# Point mutations in a nanobody designed against sporulation protein YabP

Target, sporulation protein YabP from Coprococcus: MAEAANKNKPHKLIIDNRNSMSMTGVTKVISIDTDLVLLVTEQGKLKITGKNMQASTLDLDKGILELTGNFNTMVYSGEKEGALSLKSLFK

Starting nanobody, numbered sequentially along the chain: QLQLVESGGGLVQAGGSLRLSCTASGSVNYMGWFRQGPGKEREFVASISRSGSSPYYVDSVKGRFTISRDNAKNTLYLQMNSLKSEDTAVYYCAARRSVDDDGYTHWGKGTRVTVSS

Predicted structure:
């Protein structure tokens, strides 16, 4: 019998040779560029840094992201992003 | 202070096209488009590096939208073709100057796009 779990979507991250990455459970893109990919996932905010990153798949309906490039760091945040810095408020 | 001003929004029938523009008051390395539909959160649409060689698209717009930039004019474009009612939103231009920034740090006020069926 299936469990009665509400909206349990797994987040997986698979990295091959630090030049190919696939993941599931991606809910939002905050930023995606050649040197920075910043995401919200089912398991929190994920910051990926690297070089020459390219996306072959970015399907937010299915929560799938596929990247190639040279990956340097993959860091999960344990806290929600806070308010903008005080300097940005003084514009 | 860096400022971003969007233009080009309007009312269009499904299947139609619009071209959005965003003029920055200075040079920026990374620019992108986000949108916020009625009752929805702001969501990523497309981004592009300064060279224009690395465009990124959410798959729901891939093949229909084209992001580009003209660095001589400090202007970002979004060519939107084959528009659908689900593309109805306020479209925002965003910019990030540094790899050390946590996301896009500068935002325009938005331009409204309405796609009628």

Every structure and binding outcome described here came from computation, not from experiment.

Step 1. Arg96Leu probably impaired binding, and by a large predicted margin. In the starting design, Arg96 of the binder's CDR3 loop formed salt bridges with target Asp33 and Asp35 and lay against target Leu36. With leucine, the binder could not be placed reliably on the target. Leucine can offer a nonpolar contact but cannot pair with carboxylates, which suggested that this acidic target loop needed the arginine's charged group. The starting design remained the parent sequence.

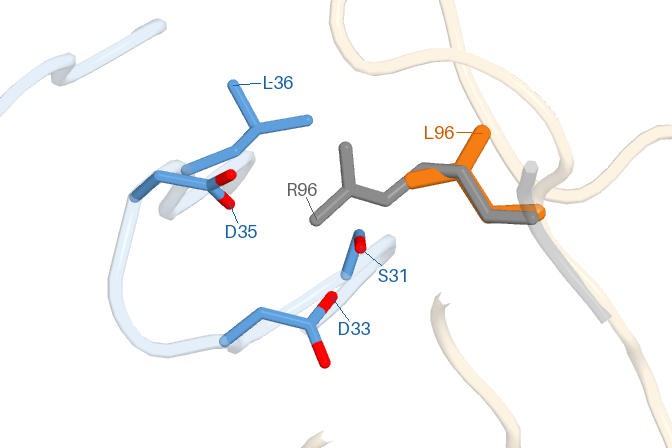
Arg96Leu overlaid on the earlier design's pose, with the old side chain in gray, the new one in orange, and target Ser31, Asp33, Asp35 and Leu36 in blue. In every panel, a dashed line is a polar contact in that particular model; some don't hold up in repeat predictions, and the text doesn't count them.

Step 2. The Tyr30His variant was predicted to be a far worse binder of the target than the parent sequence. Binder Tyr30, in CDR1, rested against target Asp33 and Asp35 and hydrogen-bonded to Asp35. The histidine variant had no well-defined binding mode. Its shorter ring may have been unable to reproduce the reach of the tyrosine hydroxyl while still taking up room beside the loop. The mutation was not kept.

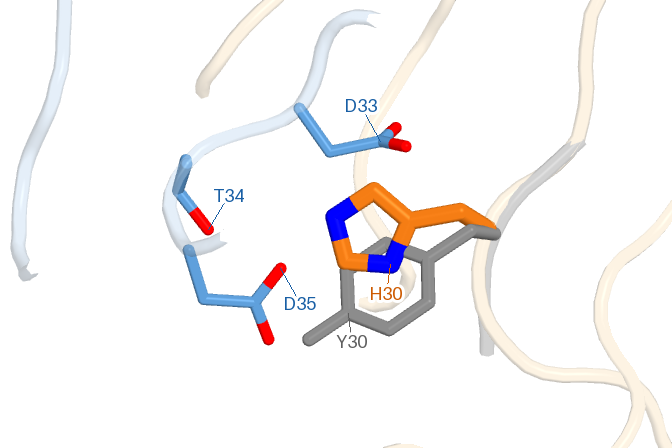
Tyr30His overlaid on the earlier design's pose, with target Asp33, Thr34 and Asp35.

Step 3. With Arg50Ala present, the binder's hold on the target was predicted to tighten. Neither the arginine nor the alanine at this CDR2 position made a persistent contact with the target, so direct contacts did not explain the gain. Removing a long, flexible, charged side chain may have acted indirectly on the surrounding loops. Arg50Ala was carried forward into the parent sequence.

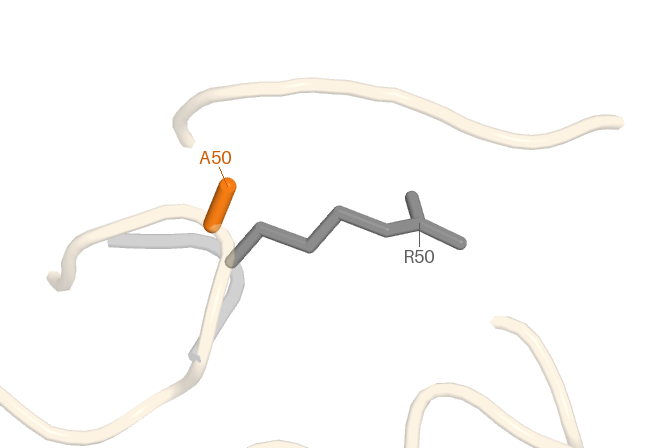
Arg50Ala, with no target residue near enough to be drawn.

Step 4. The computed affinity of the Arg96Trp variant appeared far lower than that of the parent sequence. The mutation removed the side chain that paired with target Asp33 and Asp35 and touched Leu36, and no dependable model of the complex emerged. Tryptophan is large and can donate a hydrogen bond, but it is rigid and neutral. Bulk therefore seemed a poor substitute for a flexible, positively charged side chain, and Arg96 was retained.

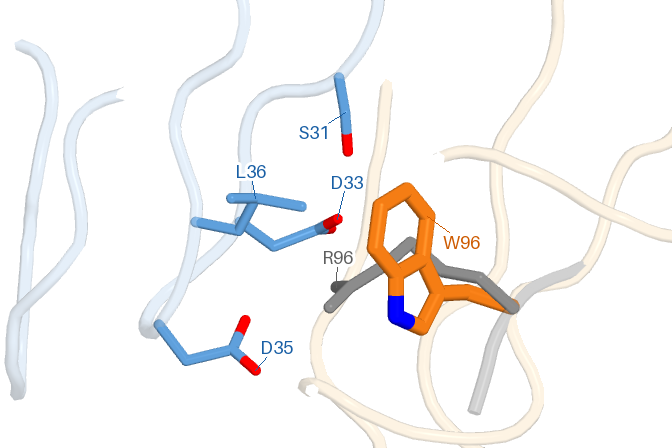
Arg96Trp superposed on the earlier design's pose, with target Ser31, Asp33, Asp35 and Leu36.

Step 5. For this binder, Ser54Ala hindered predicted binding. Ser54, in CDR2, grazed target Thr34 and Gln54, whereas alanine grazed only Thr34. Elsewhere, the variant regained a salt bridge between binder Asp102 and target Lys47 that had been present in the starting design, yet it still fared worse. The serine hydroxyl may have suited these polar neighbors, although such faint contacts gave little to go on. The parent sequence was unchanged.

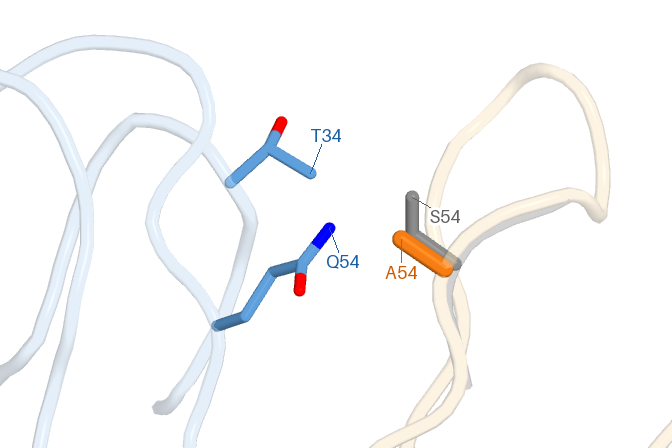
Ser54Ala, with target Thr34 and Gln54.

Step 6. Asn29Tyr probably impaired binding severely, according to the prediction. Binder Asn29, in CDR1, had no lasting contact with the target, and the position of the tyrosine variant on the target was uncertain. No lost contact accounted for this. One possibility was that a large ring crowded the region where neighboring Tyr30 met the target's acidic loop. Asn29 was kept.

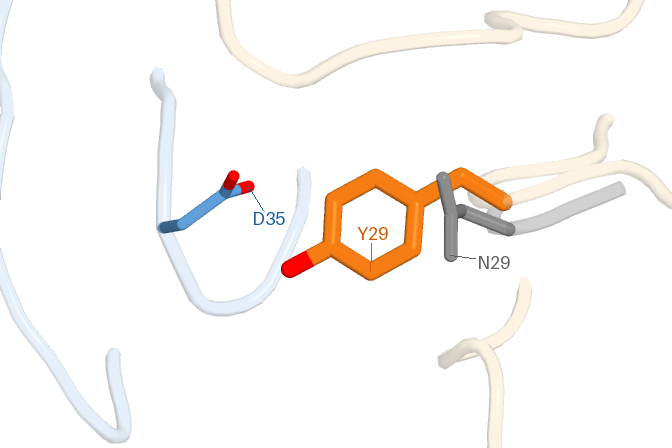
Asn29Tyr overlaid on the earlier design's pose, with target Asp35.

Step 7. Against this target, the Asp100Glu variant was modelled as a much poorer binder than the parent sequence. Asp100, in CDR3, brushed target Leu36, while glutamate made no consistent contact. The larger changes lay elsewhere: binder Tyr30 lost its hydrogen bond and packing with target Asp35, and binder Tyr56 no longer lay against target Met53. Because the charge was conserved, the added methylene group may have altered how CDR3, and with it the whole binder, was seated. The mutation was discarded.

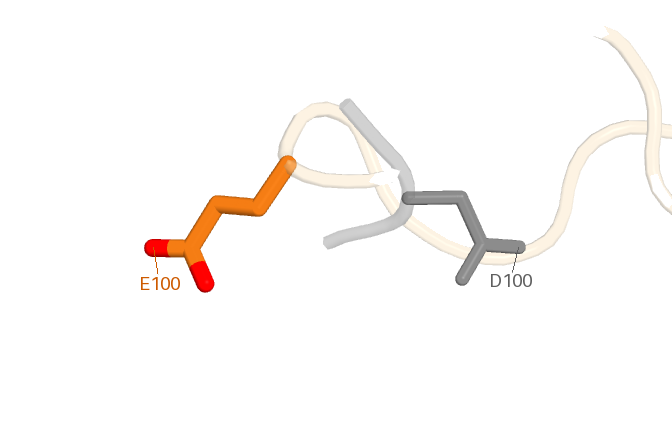
Asp100Glu, with the old binder overlaid on the new pose and no target residue near enough to be drawn.

Step 8. Once Ser49Ile was introduced, the binder's hold was expected to loosen greatly. Ser49, in CDR2, made only glancing contact with target Thr34, and the isoleucine variant did not settle into a credible complex. A branched, nonpolar side chain may have been too bulky for a site so close to the target's polar loop. Ser49 stayed in the parent sequence.

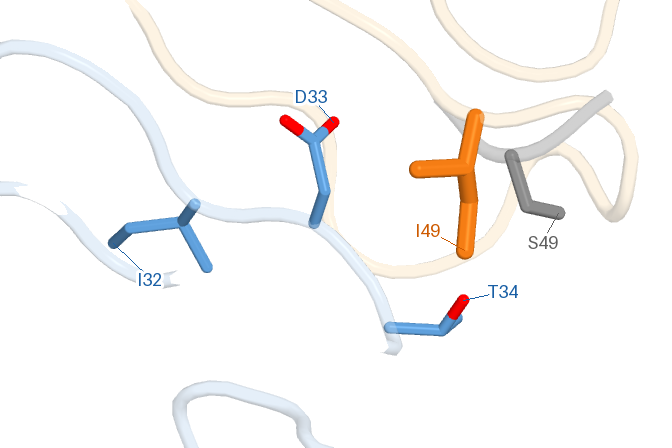
Ser49Ile, with target Ile32, Asp33 and Thr34.

Step 9. The Ser47Lys variant's predicted affinity was, seemingly, far below that of the parent sequence. Binder Ser47, at the base of CDR2, hydrogen-bonded to the backbone of target Ile32 and to target Asp33. With lysine, no bound arrangement could be trusted. A positive charge might look attractive near an aspartate, but a serine that reaches the target's backbone implies a close approach, which probably left no room for a long side chain. Ser47 was retained.

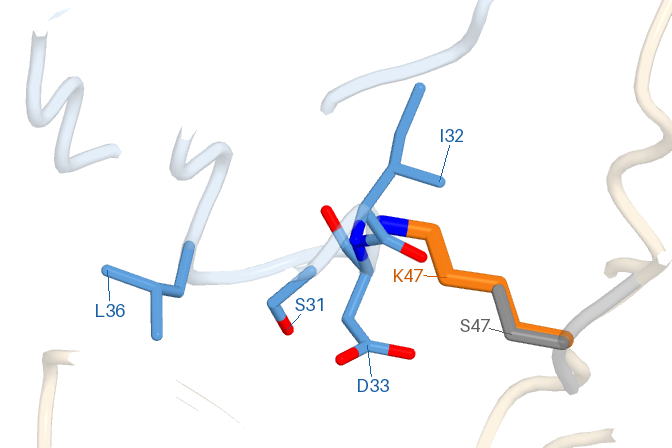
Ser47Lys superposed on the earlier design's pose, with target Ser31, Ile32, Asp33 and Leu36.

Step 10. In this binder, Val28Thr strongly hindered modelled binding. Val28, in CDR1, did not stably touch the target, and the threonine variant could not be positioned with any certainty, so the contacts left the result unexplained. Threonine has nearly the shape of valine but carries a hydroxyl in place of a methyl group, which might have disturbed nonpolar packing that supported the loop. The mutation was not adopted.

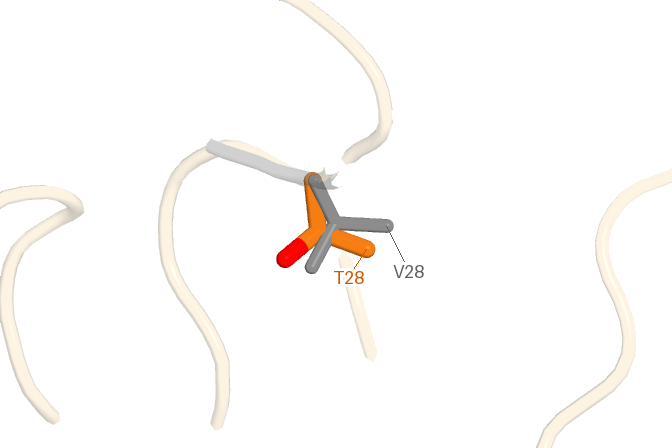
Val28Thr overlaid on the earlier design's pose, with no target residue near enough to be drawn.

Step 11. Tyr30Ser probably improved binding, and the predicted gain was large. In the parent sequence, binder Tyr30 lay against target Asp33 and Asp35 and hydrogen-bonded to Thr34 and Asp35. Serine exchanged these interactions for a hydrogen bond to Asp33, and the salt bridge between binder Asp102 and target Lys47 returned. Taken with the histidine result, this suggested that a compact hydroxyl donor fitted the acidic loop better than a ring did, even though tyrosine had touched more of the target. Tyr30Ser joined Arg50Ala in the parent sequence.

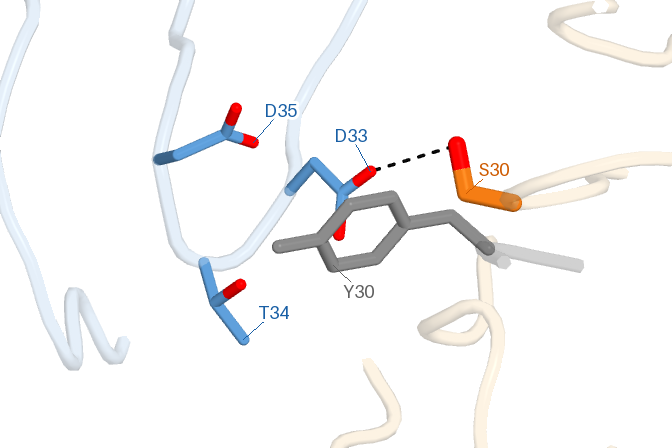
Tyr30Ser, with target Asp33, Thr34 and Asp35.

Step 12. The Asp102Ile variant was predicted to be about as good a binder as the parent sequence. Asp102, in CDR3, formed a salt bridge with target Lys47, whereas isoleucine made nonpolar contacts with target Leu38 and Phe90. The target offered both charged and hydrophobic partners here, and one kind of interaction apparently compensated for the other. With no clear gain, Asp102 was kept.

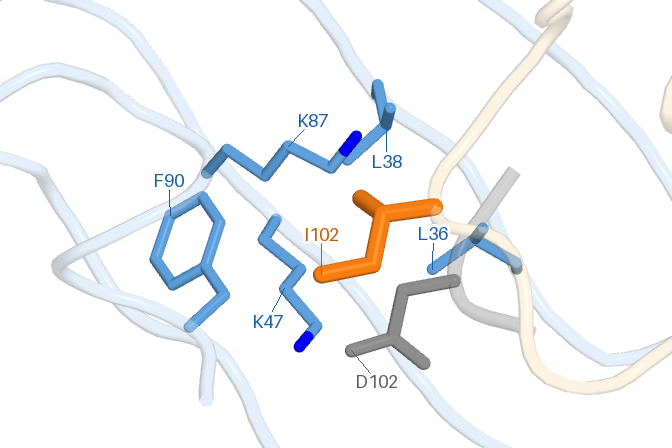
Asp102Ile, with target Leu36, Leu38, Lys47, Lys87 and Phe90.

Step 13. With Ser30Arg in place, the binder's modelled grip on the target loosened sharply. The serine that hydrogen-bonded to target Asp33 was gone, and the variant lacked a convincing bound orientation. Arginine complements aspartate in charge, so the problem was more plausibly its size, or its closeness to binder Arg96, which already engaged the same loop. Ser30 was retained.

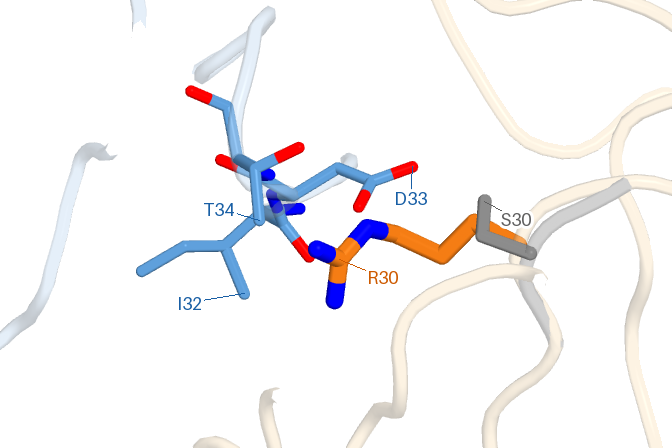
Ser30Arg overlaid on the earlier design's pose, with target Ile32, Asp33 and Thr34.

Step 14. Compared with the parent sequence, the Arg96Tyr variant appeared to have a far lower computed affinity. Tyrosine hydrogen-bonded to target Asp33, but the salt bridges to Asp33 and Asp35 and the contact with Leu36 were lost. In addition, binder Ser30 lost its hydrogen bond to target Asp33, and binder Tyr56 lost its bond to that residue's backbone and its packing against target Met53. A neutral donor thus seemed unable to replace Arg96, which may also have held the loop in position for other binder residues. The mutation was dropped.

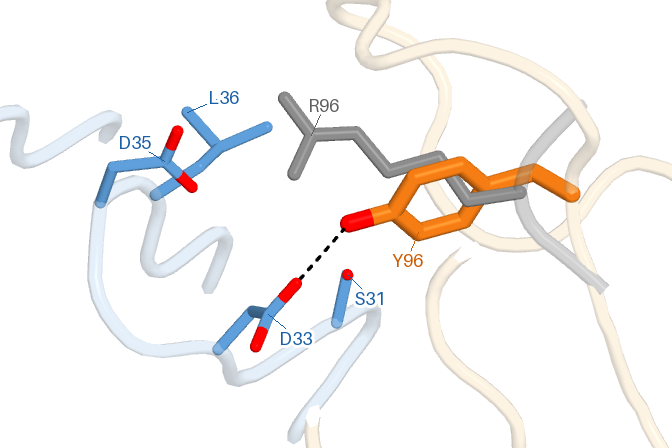
Arg96Tyr, with target Ser31, Asp33, Asp35 and Leu36.

Step 15. For this binder, Asn29Asp was roughly neutral for predicted binding. Asn29 now lightly touched target Asp33, and aspartate placed a like charge near that residue. The lack of a clear penalty suggested a peripheral site where water could screen the repulsion. Aspartate is also close to asparagine in size, unlike the tyrosine of step 6. The parent sequence kept Asn29.

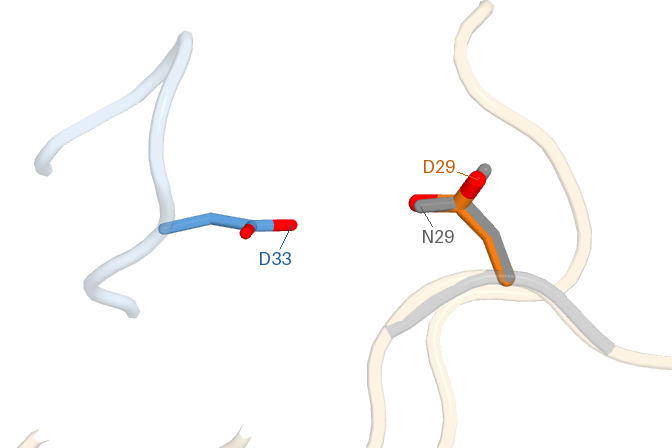
Asn29Asp, with target Asp33.

Step 16. Arg96Asn probably impaired binding, with a large computed loss. The variant gave no reliable complex in place of the one in which arginine engaged target Asp33, Asp35 and Leu36. Asparagine is polar but short and uncharged. Together with leucine, tryptophan and tyrosine, it pointed to a need for positive charge at the end of a long side chain, although charge and shape were not tested separately. Arg96 again stayed.

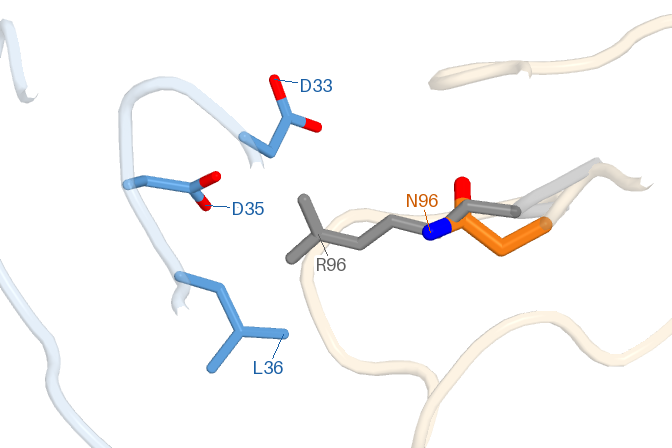
Arg96Asn superposed on the earlier design's pose, with target Asp33, Asp35 and Leu36.

Step 17. The Val99Pro variant was expected to bind the target about as well as the parent sequence. At this CDR3 position, valine and proline alike only skimmed target Asp35. Proline restricts the backbone and removes an amide hydrogen, and the loop apparently accommodated both changes. The mutation was not carried forward.

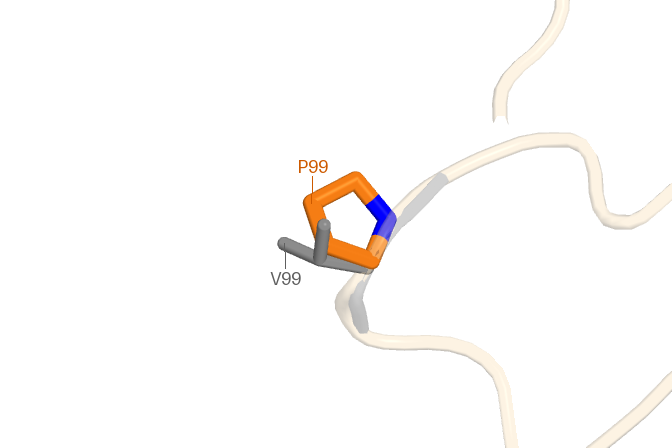
Val99Pro, with no target residue near enough to be drawn.

Step 18. With Val99Ala present, the binder's predicted hold on the target stayed about the same. Alanine kept the marginal contact that valine had made with target Asp35. As with proline, the result suggested that the valine side chain contributed little to the interface. The parent sequence was left as it was.

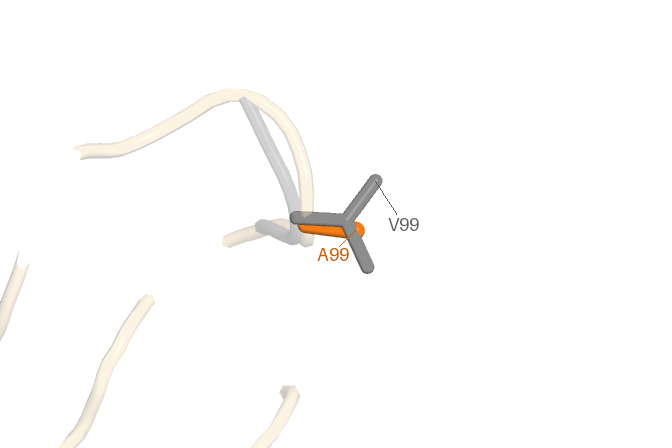
Val99Ala, with no target residue close enough to be shown.

The best design overall carried Arg50Ala and Tyr30Ser. It was predicted to bind far better than the starting nanobody, and its interface was modelled with confidence.

Final sequence: QLQLVESGGGLVQAGGSLRLSCTASGSVNSMGWFRQGPGKEREFVASISASGSSPYYVDSVKGRFTISRDNAKNTLYLQMNSLKSEDTAVYYCAARRSVDDDGYTHWGKGTRVTVSS

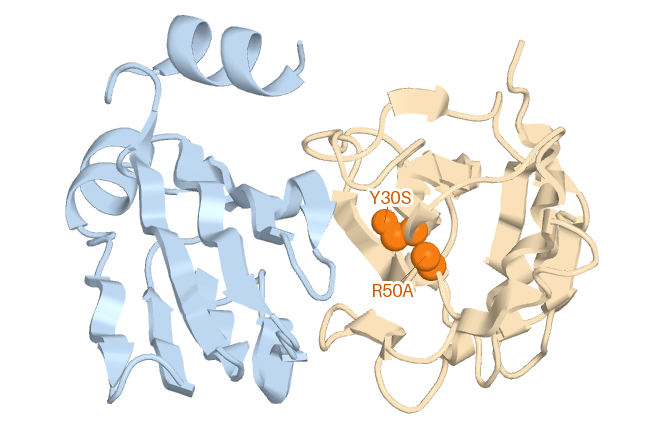
The whole final complex, with the target in pale blue, the binder in pale orange, and the side chains changed by Tyr30Ser and Arg50Ala as orange spheres.

The predictions favored a binder that met the target's acidic Asp33–Asp35 loop with a long cationic side chain and small polar neighbors. Binder Arg96 supplied the salt bridges, while Ser30 hydrogen-bonded to target Asp33 and Ser47 to the backbone of target Ile32. Serine was also preferred to the nonpolar alternatives tried at binder positions 49 and 54, and alanine to arginine at position 50.

The rest of the modelled interface lay largely along the target's strands and involved positions that were not mutated, so their roles were inferred from contacts alone. Binder Phe44 covered target Val29, Ile32 and Leu58, and binder Val58 met target Leu58 and Leu60, a surface suited to hydrophobic side chains. Binder Tyr56 lay across target Ile32 to Thr34, Met53 and Gln54 and hydrogen-bonded to the target's backbone, while binder Tyr104 rested on target Ser31. Binder Asp59 and Lys62 bonded to the backbones of target Leu58 and Ser56, respectively, and binder Glu41 paired with target Lys28.

Within the binder, the predictions tolerated aspartate or isoleucine at position 102, valine, proline or alanine at 99, and asparagine or aspartate at 29. They disfavored neutral replacements for Arg96, histidine or arginine at 30, and the bulkier side chains tried at 29, 47 and 49. They also argued against Val28Thr and Asp100Glu, conservative mutations at positions with little or no contact with the target.